Mutating a minibinder against a DUF6762 family protein

The binder covers a stretch of β-strands and adjoining loops on a DUF6762 family protein from Clostridium tyrobutyricum, where hydrophobic side chains lie among charged ones. It is a three-helix minibinder of 63 residues. Every structure and binding effect described here is a computer prediction, with no measurement behind it.

Target sequence, possibly one domain of the protein: MDFSTLVLIEKDRDTGLIKNRLGSYNAVDGAQYIRKMYYDGNCVNVYFNTNKDVEDWQYYAIFDMFEKYKFNENNFEIEEVEDEYNPTWIVKFDYNNDHNLMENRLNTLCNLINTCINKVFNDIEDKRQEYED

Starting binder: SKEELERIEKEFDAFIKNAEDFKFSKEEIKELKKMFIEAELSGSEELEKEFLQKVYELQKKHQ

The predicted pose of the binder on its target:
Amino acid sequence: MDFSTLVLIEKDRDTGLIKNRLGSYNAVDGAQYIRKMYYDGNCVNVYFNTNKDVEDWQYYAIFDMFEKYKFNENNFEIEEVEDEYNPTWIVKFDYNNDHNLMENRLNTLCNLINTCINKVFNDIEDKRQEYED
Amino acid sequence: SKEELERIEKEFDAFIKNAEDFKFSKEEIKELKKMFIEAELSGSEELEKEFLQKVYELQKKHQ
């Protein structure tokens, strides 16, 4: 297993520029889908995508069938991000300055991402007819 | 140590990914990496502030 690192930055609320580095956390499976992770002064924002290109019909099927409710059950806000090349979501949750608690939250998130991404690709396998024009 | 340096380099790679949209030049990224490594190895708060200030300046340059 190749261990990678997740870095949480702080963005300036007014300018959107990187203001600070808040912490570094050990990455687990699922972290490969994360594109950006930053604190905006209010909450932590995590963008993740499919980490691979998809066909047009898959794009729609993935958004339709992705199990967002599992994130809400773990107190993560999640929304779809439109107009990205690959299906993308943004997750929001509270910042915690306790390193271990924050790392545990991120590990939970990564596991959810990994599980839900793998599941949605399985779920759409026989749905091509429904989503093709 | 070799292990510590490897960890620091992975942290820099993860950090700089957050600035990829600014499209810093290869030379700018190399300078930032050097500053980051020096700050982390030394544990110096002053060098960390200098690193962050440089990141801020480069972002404004590429805006």

The binder's first helix lies over the target's Val7 and Ile9, its third helix meets the target's loop at Leu17 and Ile18, and its second and third helices both reach the target's Arg21. Each candidate mutates the best binder so far, called the parent, and is compared with it.

We begin with Glu40→Val and Glu48→Gln. These glutamates, on the second and third helices, each form a salt bridge with the target's Arg21. The candidate ranks lower, so the starting design remains the parent. Neither replacement keeps a steady contact, although the binder's Glu11 gains a hydrogen bond to the target's Ser24. Depriving the arginine of both negative partners is the likely cost.

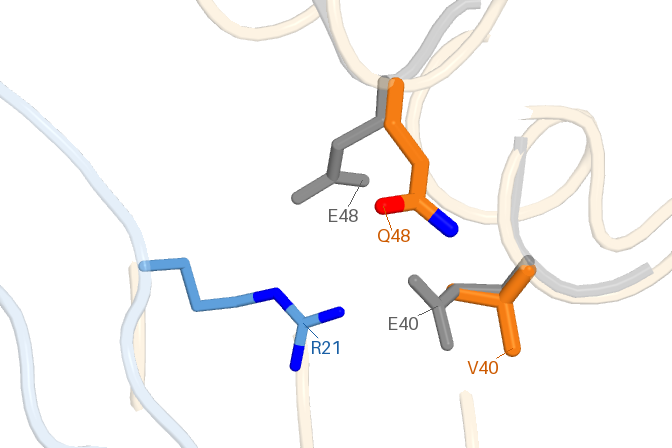
Glu40→Val and Glu48→Gln near the target's Arg21, with old side chains in gray, new ones in orange and target residues in blue. In every panel, a dashed line is a polar contact in that particular model; only those that persist from model to model count as bonds in the text.

Glu38→Ala shortens a second-helix residue that has no lasting contact with the target. The prediction is essentially unchanged, and the parent stays. Alanine makes no contact either, so this position probably contributes little to the interface.

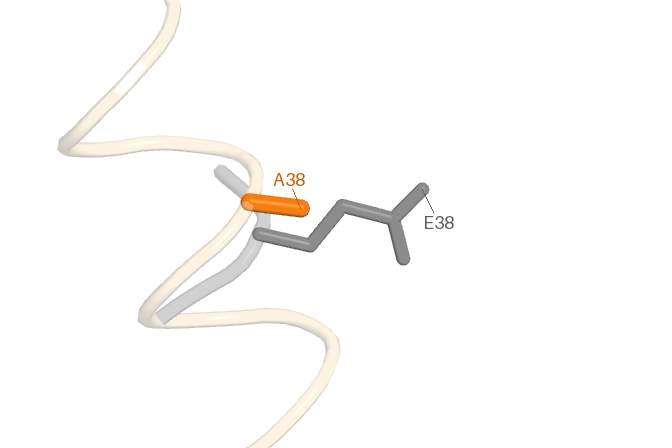
Glu38→Ala, with no target residue near enough to be drawn.

Ala19→Phe enlarges a first-helix residue that only grazes the target's Ile18. This is predicted to stabilize the complex, and the candidate becomes the parent. The ring rests against the target's Ile9 and Ile18, plausibly filling hydrophobic space that a methyl group leaves empty. The binder's Leu52 also reaches Ile18, while its Phe22 loses touch with the target's Leu17.

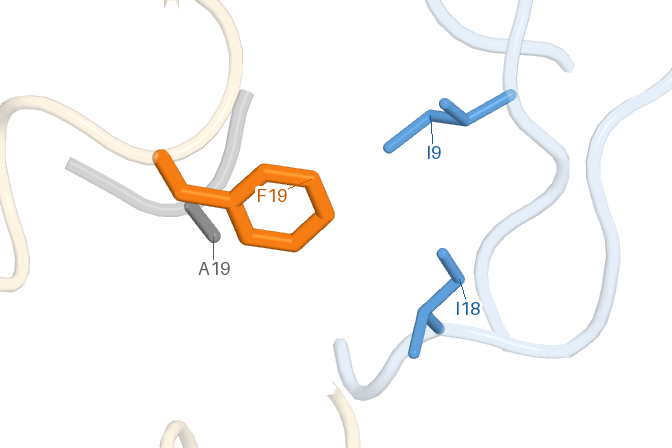
Ala19→Phe beside the target's Ile9 and Ile18.

Next come Glu40→Leu and Gln59→Tyr. Glu40 pairs with the target's Arg21, while Gln59, on the third helix, lies against the target's Leu17 and Ile18 and hydrogen-bonds to the backbone of its Gly16 and Ile18. The calculation strongly disfavors the pair, and it is dropped. Leucine touches Arg21 but cannot balance its charge, tyrosine finds no steady partner, and the binder's Asp21 loses its salt bridge to the target's Lys36. Either mutation could be responsible, since each removes a polar interaction.

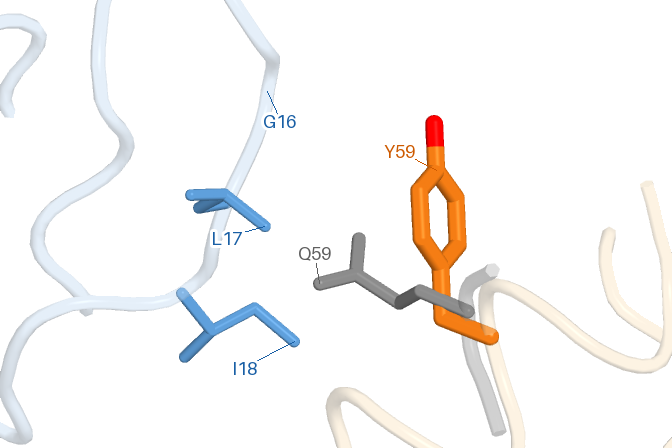
Gln59→Tyr beside the target's Gly16, Leu17 and Ile18.

Ser44→Asp alters a binder loop residue with no steady contact, and Leu52→Glu alters a third-helix residue resting on the target's Ile18 and Asn20. Together they come out far behind the parent. Asp44 still engages nothing, and Glu52 exchanges the leucine's contacts for a hydrogen bond to the backbone of the target's Arg21. That bond may be poor compensation for putting a charge beside a hydrophobic side chain.

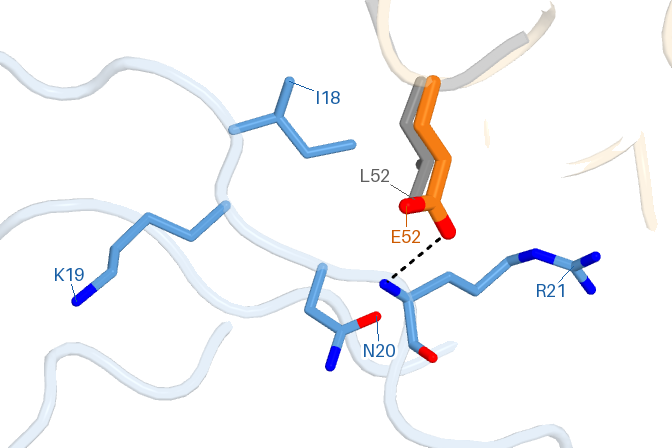
Leu52→Glu near the target's Ile18, Lys19, Asn20 and Arg21.

Gln59→Phe, by itself, replaces the glutamine that hydrogen-bonds to the backbone of the target's Gly16 and Ile18. It is expected to hurt greatly and is not kept. The binder can no longer be placed reliably, so there are no new contacts to read. A phenyl ring cannot reproduce the amide's hydrogen bonds, and its bulk may also fit poorly against the loop.

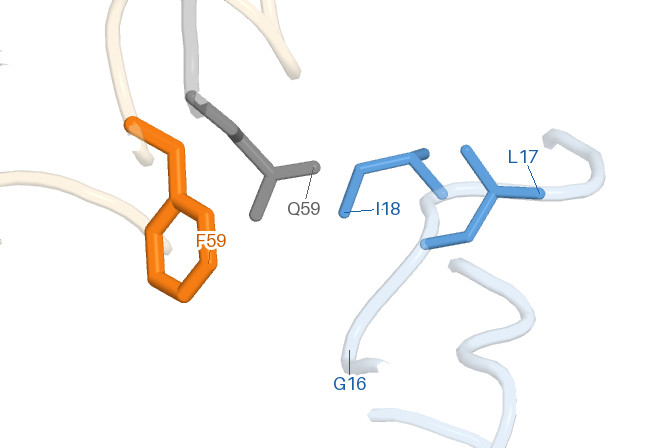
Gln59→Phe next to the target's Gly16, Leu17 and Ile18.

Leu52→Glu now appears alone, again removing the leucine that touches the target's Ile18 and Asn20. The candidate ranks far lower, with no dependable binding geometry. This mutation therefore suffices for a large predicted loss without Ser44→Asp. A carboxylate is costly to strip of water, which probably makes it ill suited to covering an isoleucine.

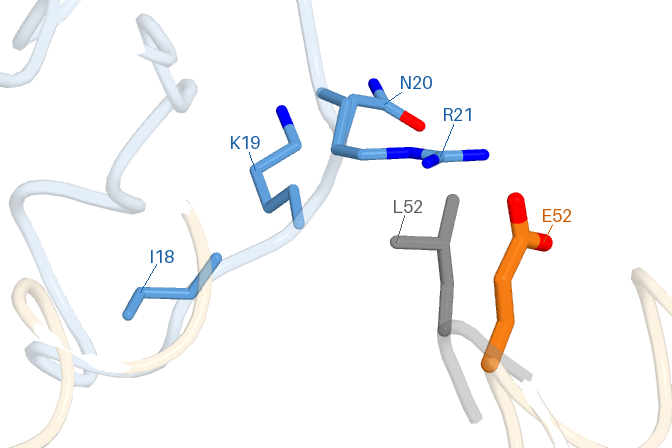
Leu52→Glu alone, with the target's Ile18 through Arg21.

Consider Phe15→Ile with Val55→Met. On the first helix, Phe15 spans the target's Val7, Ile9, Ile18 and Arg21; on the third, Val55 touches that same Ile18. The combination is predicted to destabilize the complex severely, and the parent stands. Methionine keeps the Ile18 contact, but isoleucine reaches only Val7 and Ile9, and other first-helix contacts shift. The ring's lost reach is a plausible cause, though the methionine may contribute.

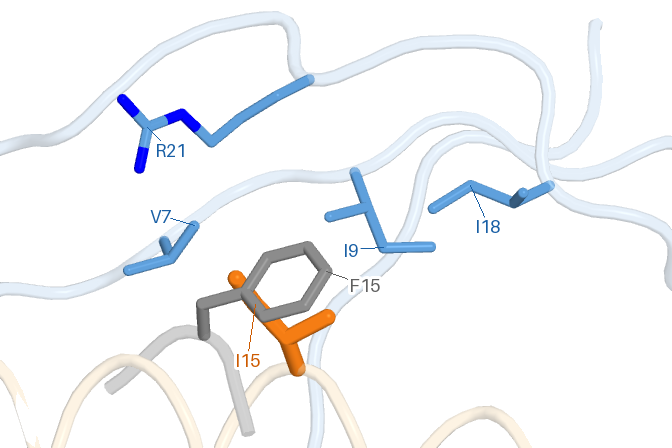
Phe15→Ile among the target's Val7, Ile9, Ile18 and Arg21.

Phe19→Tyr adds a hydroxyl to the ring lying on the target's Ile9 and Ile18, while Gln59→Met removes the amide bonded to the target's loop backbone. The candidate falls far behind in the prediction and is discarded. Its position on the target is uncertain. Burying a hydroxyl and losing backbone hydrogen bonds could each be costly, and this pairing cannot separate them.

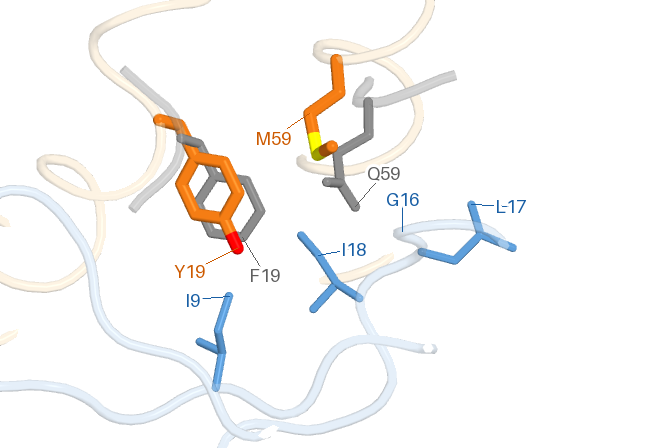
Phe19→Tyr and Gln59→Met with the target's Ile9, Gly16, Leu17 and Ile18.

Another candidate combines Asn18→Ile with Gln59→Met. The first-helix Asn18 hydrogen-bonds to the backbone of the target's Val7 and Met37 and touches its Ile9 and Lys36; Gln59 holds the target's loop as before. These mutations are heavily disfavored and left behind, and no trustworthy arrangement emerges. Both exchange an amide for a nonpolar group, which probably leaves target backbone atoms without partners.

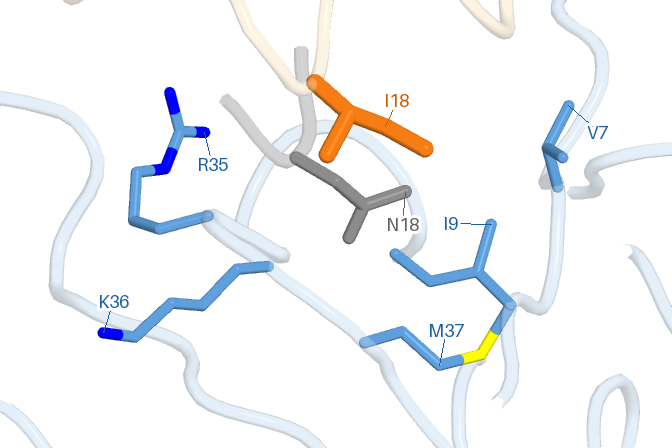
Asn18→Ile near the target's Val7, Ile9, Lys36 and Met37.

Phe15→Tyr modifies the ring that contacts the target's Val7, Ile9, Ile18 and Arg21. It comes with Gln63→Phe at the binder's tip, where glutamine just brushes the target's Thr15 and Leu17. The pair is expected to hurt badly, so the parent is retained. The model cannot settle on a placement. A hydroxyl may be unwelcome in the hydrophobic surroundings of position 15, but the terminal mutation cannot be excluded.

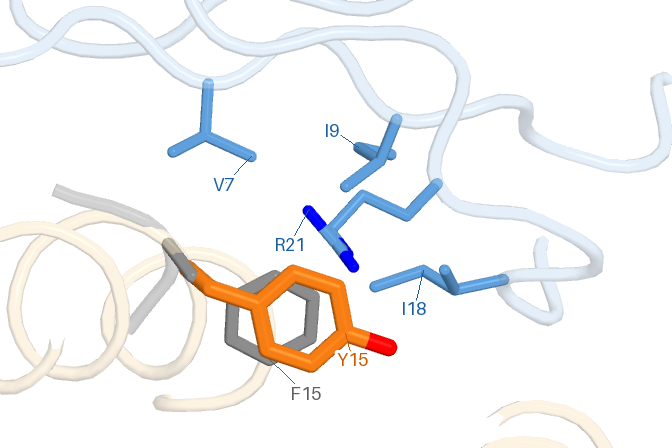
Phe15→Tyr facing the target's Val7, Ile9, Ile18 and Arg21.

Ala14→His enlarges a first-helix residue sitting against the target's Thr5 and Val7, and Asn18→Ile removes the amide bonded to the backbone of the target's Val7 and Met37. This candidate ranks far below the parent, and its modelled complex is too uncertain to interpret. Histidine may crowd the strand, or the lost hydrogen bonds may explain the result.

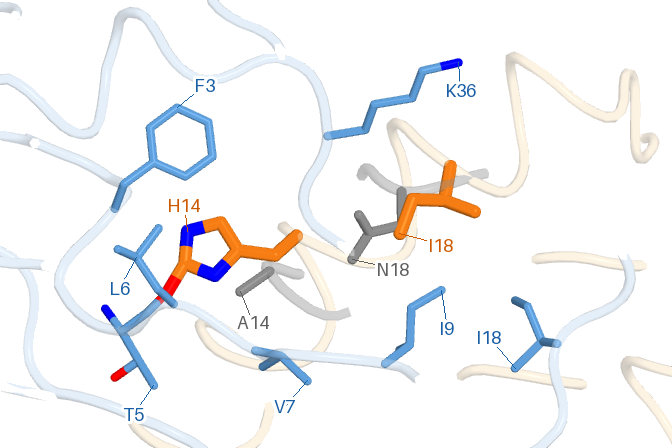
Ala14→His and Asn18→Ile near the target's Thr5, Val7, Ile9 and Lys36.

Tyr56→Trp changes a third-helix aromatic residue that leans on the target's Leu17. The calculation disfavors it, and tyrosine stays. Tryptophan still touches Leu17, but the binder's Leu52 loses the target's Asn20, and its Gln59 loses the hydrogen bond to the target's Gly16. The larger ring seems to disturb its neighbors without adding a partner.

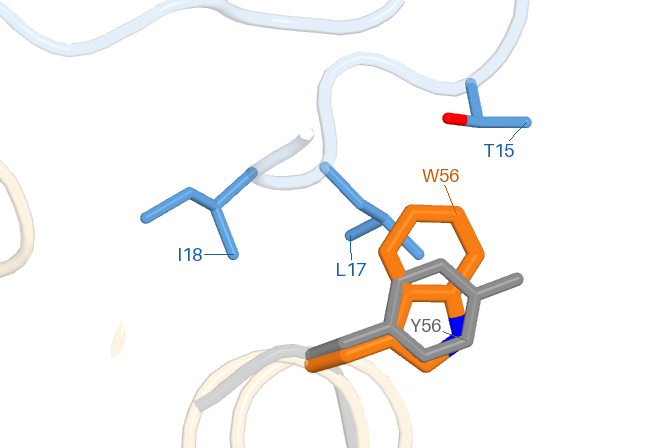
Tyr56→Trp beside the target's Thr15, Leu17 and Ile18.

Val55→Thr and Tyr56→Lys change adjacent residues that touch the target's Ile18 and Leu17, respectively. The candidate comes out ahead and takes over as parent. Threonine, close to valine in shape, preserves the Ile18 contact, and lysine reaches both Leu17 and Ile18. Its flexible carbon chain may follow the loop better than a rigid ring while leaving the charge in water, although the gain belongs to the pair.

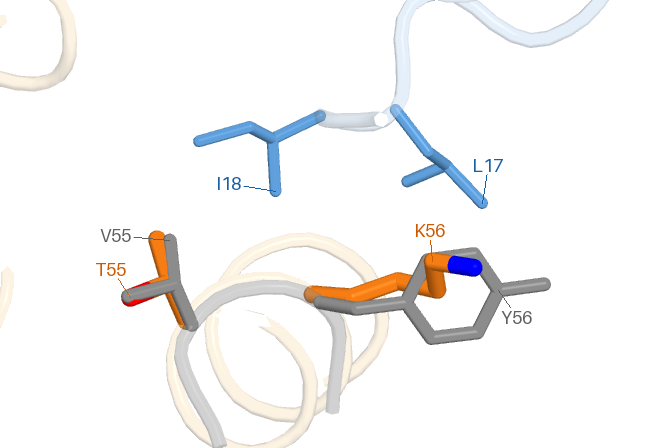
Val55→Thr and Tyr56→Lys against the target's Leu17 and Ile18.

Ala14→Gly and Lys17→Gln both fall on the first helix. Ala14 now touches the target's Thr5, Leu6 and Val7, while Lys17 hydrogen-bonds to the backbone of the target's Ile34 and lies against its positively charged Arg35. The mutations are expected to help, and both pass into the new parent. Glutamine bonds to the backbone of both Ile34 and Arg35 and removes the like-charge pairing. Glycine makes only faint contact, but the binder's Asn18 gains a hydrogen bond to the target's Val7 backbone and a contact with its Lys36. Charge relief and a closer fit could both contribute.

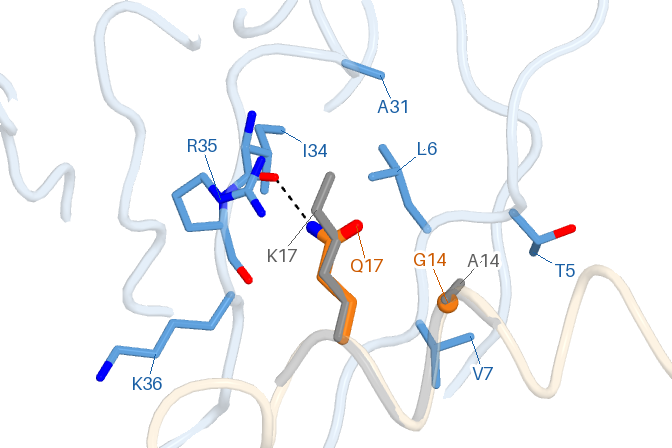
Ala14→Gly and Lys17→Gln with the target's Thr5, Val7, Ile34 and Arg35.

Glu20→Ala removes a first-helix glutamate that forms a salt bridge with the target's Arg35. The candidate ranks about level with the parent, which is kept. Alanine has no steady contact, so the bridge appears dispensable, perhaps because water competes well for these charges.

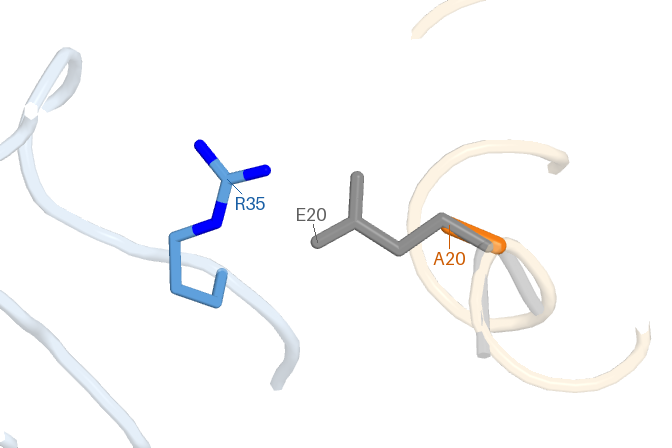
Glu20→Ala near the target's Arg35.

Lys56→Arg swaps one long, positive side chain for another where the binder meets the target's Leu17 and Ile18. The calculation shows no real preference, and lysine remains. Arginine keeps both contacts and adds a hydrogen bond to the Ile18 backbone, while the binder's Gln59 stops resting against that residue. The gain and loss may cancel.

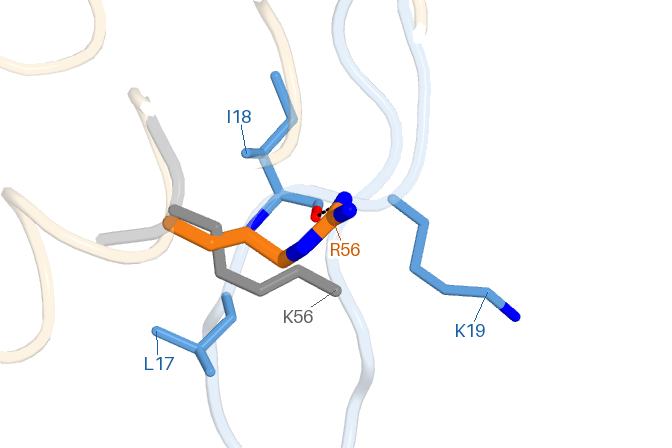
Lys56→Arg alongside the target's Leu17, Ile18 and Lys19.

Glu20→Asp and Asp21→Glu exchange the lengths of two binder acids, which pair with the target's Arg35 and Lys36, respectively. Predicted stability hardly moves, and the parent is unchanged. Asp20 loses its bridge, whereas Glu21 keeps the one to Lys36. This again suggests that the Arg35 bridge matters little, and that either acid can serve at position 21.

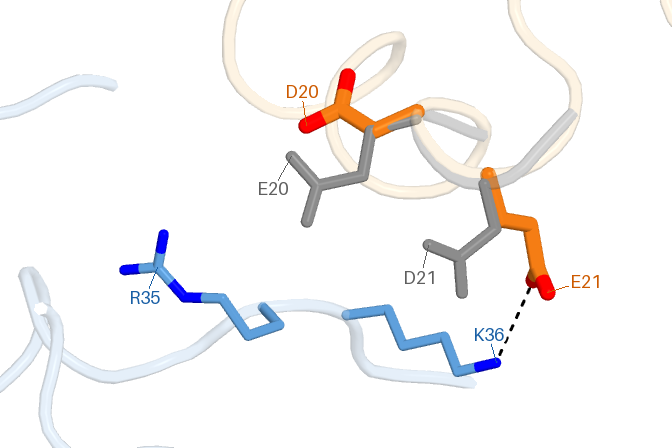
Glu20→Asp and Asp21→Glu opposite the target's Arg35 and Lys36.

Gly14→Ala restores a methyl group where glycine skims the target's Thr5 and Val7, and Glu20→Ser removes the salt bridge to its Arg35. The candidate ranks lower and is set aside. Serine has no steady partner. Alanine contacts Val7, but the binder's Asn18 loses its hydrogen bond to that residue's backbone and its contact with the target's Lys36. Since other replacements at position 20 are tolerated, the methyl is the likelier cause, perhaps by holding the helix away from the strand, though it is not tested alone.

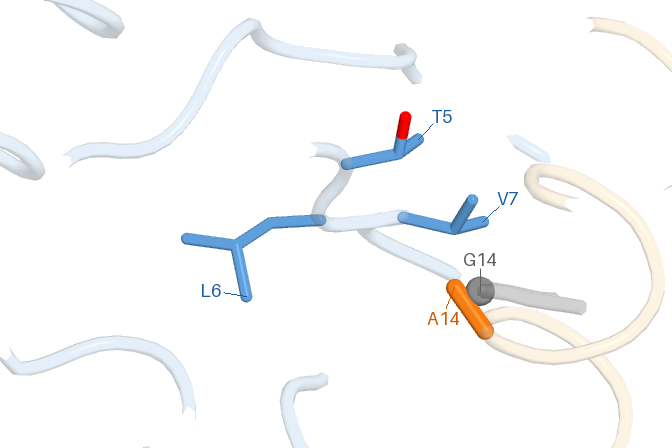
Gly14→Ala above the target's Thr5, Leu6 and Val7.

The best design overall carries Ala14→Gly, Lys17→Gln, Ala19→Phe, Val55→Thr and Tyr56→Lys. It ranks far higher than the starting binder, and its interface is predicted with confidence.

Final binder: SKEELERIEKEFDGFIQNFEDFKFSKEEIKELKKMFIEAELSGSEELEKEFLQKTKELQKKHQ

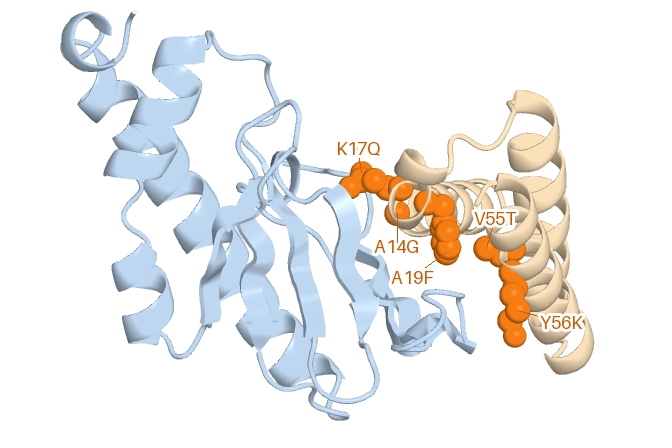
The whole final complex, with the target in pale blue, the binder in pale orange and the side chains that differ from the start as orange spheres.

For this target, the predictions favor a hydrophobic center, with the binder's Phe15, Phe19 and Leu52 covering the target's Val7, Ile9 and Ile18. Around it they favor amides at binder positions 17, 18 and 59 that hydrogen-bond to target backbone, and acids at 40 and 48 facing the target's Arg21. They also prefer glycine at 14, close to the strand, and lysine or arginine at 56 alongside Thr55. Several of these preferences rest on paired mutations and are correspondingly less certain. Binder positions 20 and 38 appear tolerant, and either acid suits 21.

The clearest things to avoid, according to the predictions, are a negative charge at binder position 52, an aromatic ring at 59 and tryptophan at 56. Paired results also caution against nonpolar replacements for the amides, tyrosine at 15 or 19, and a positive charge at 17 beside the target's Arg35.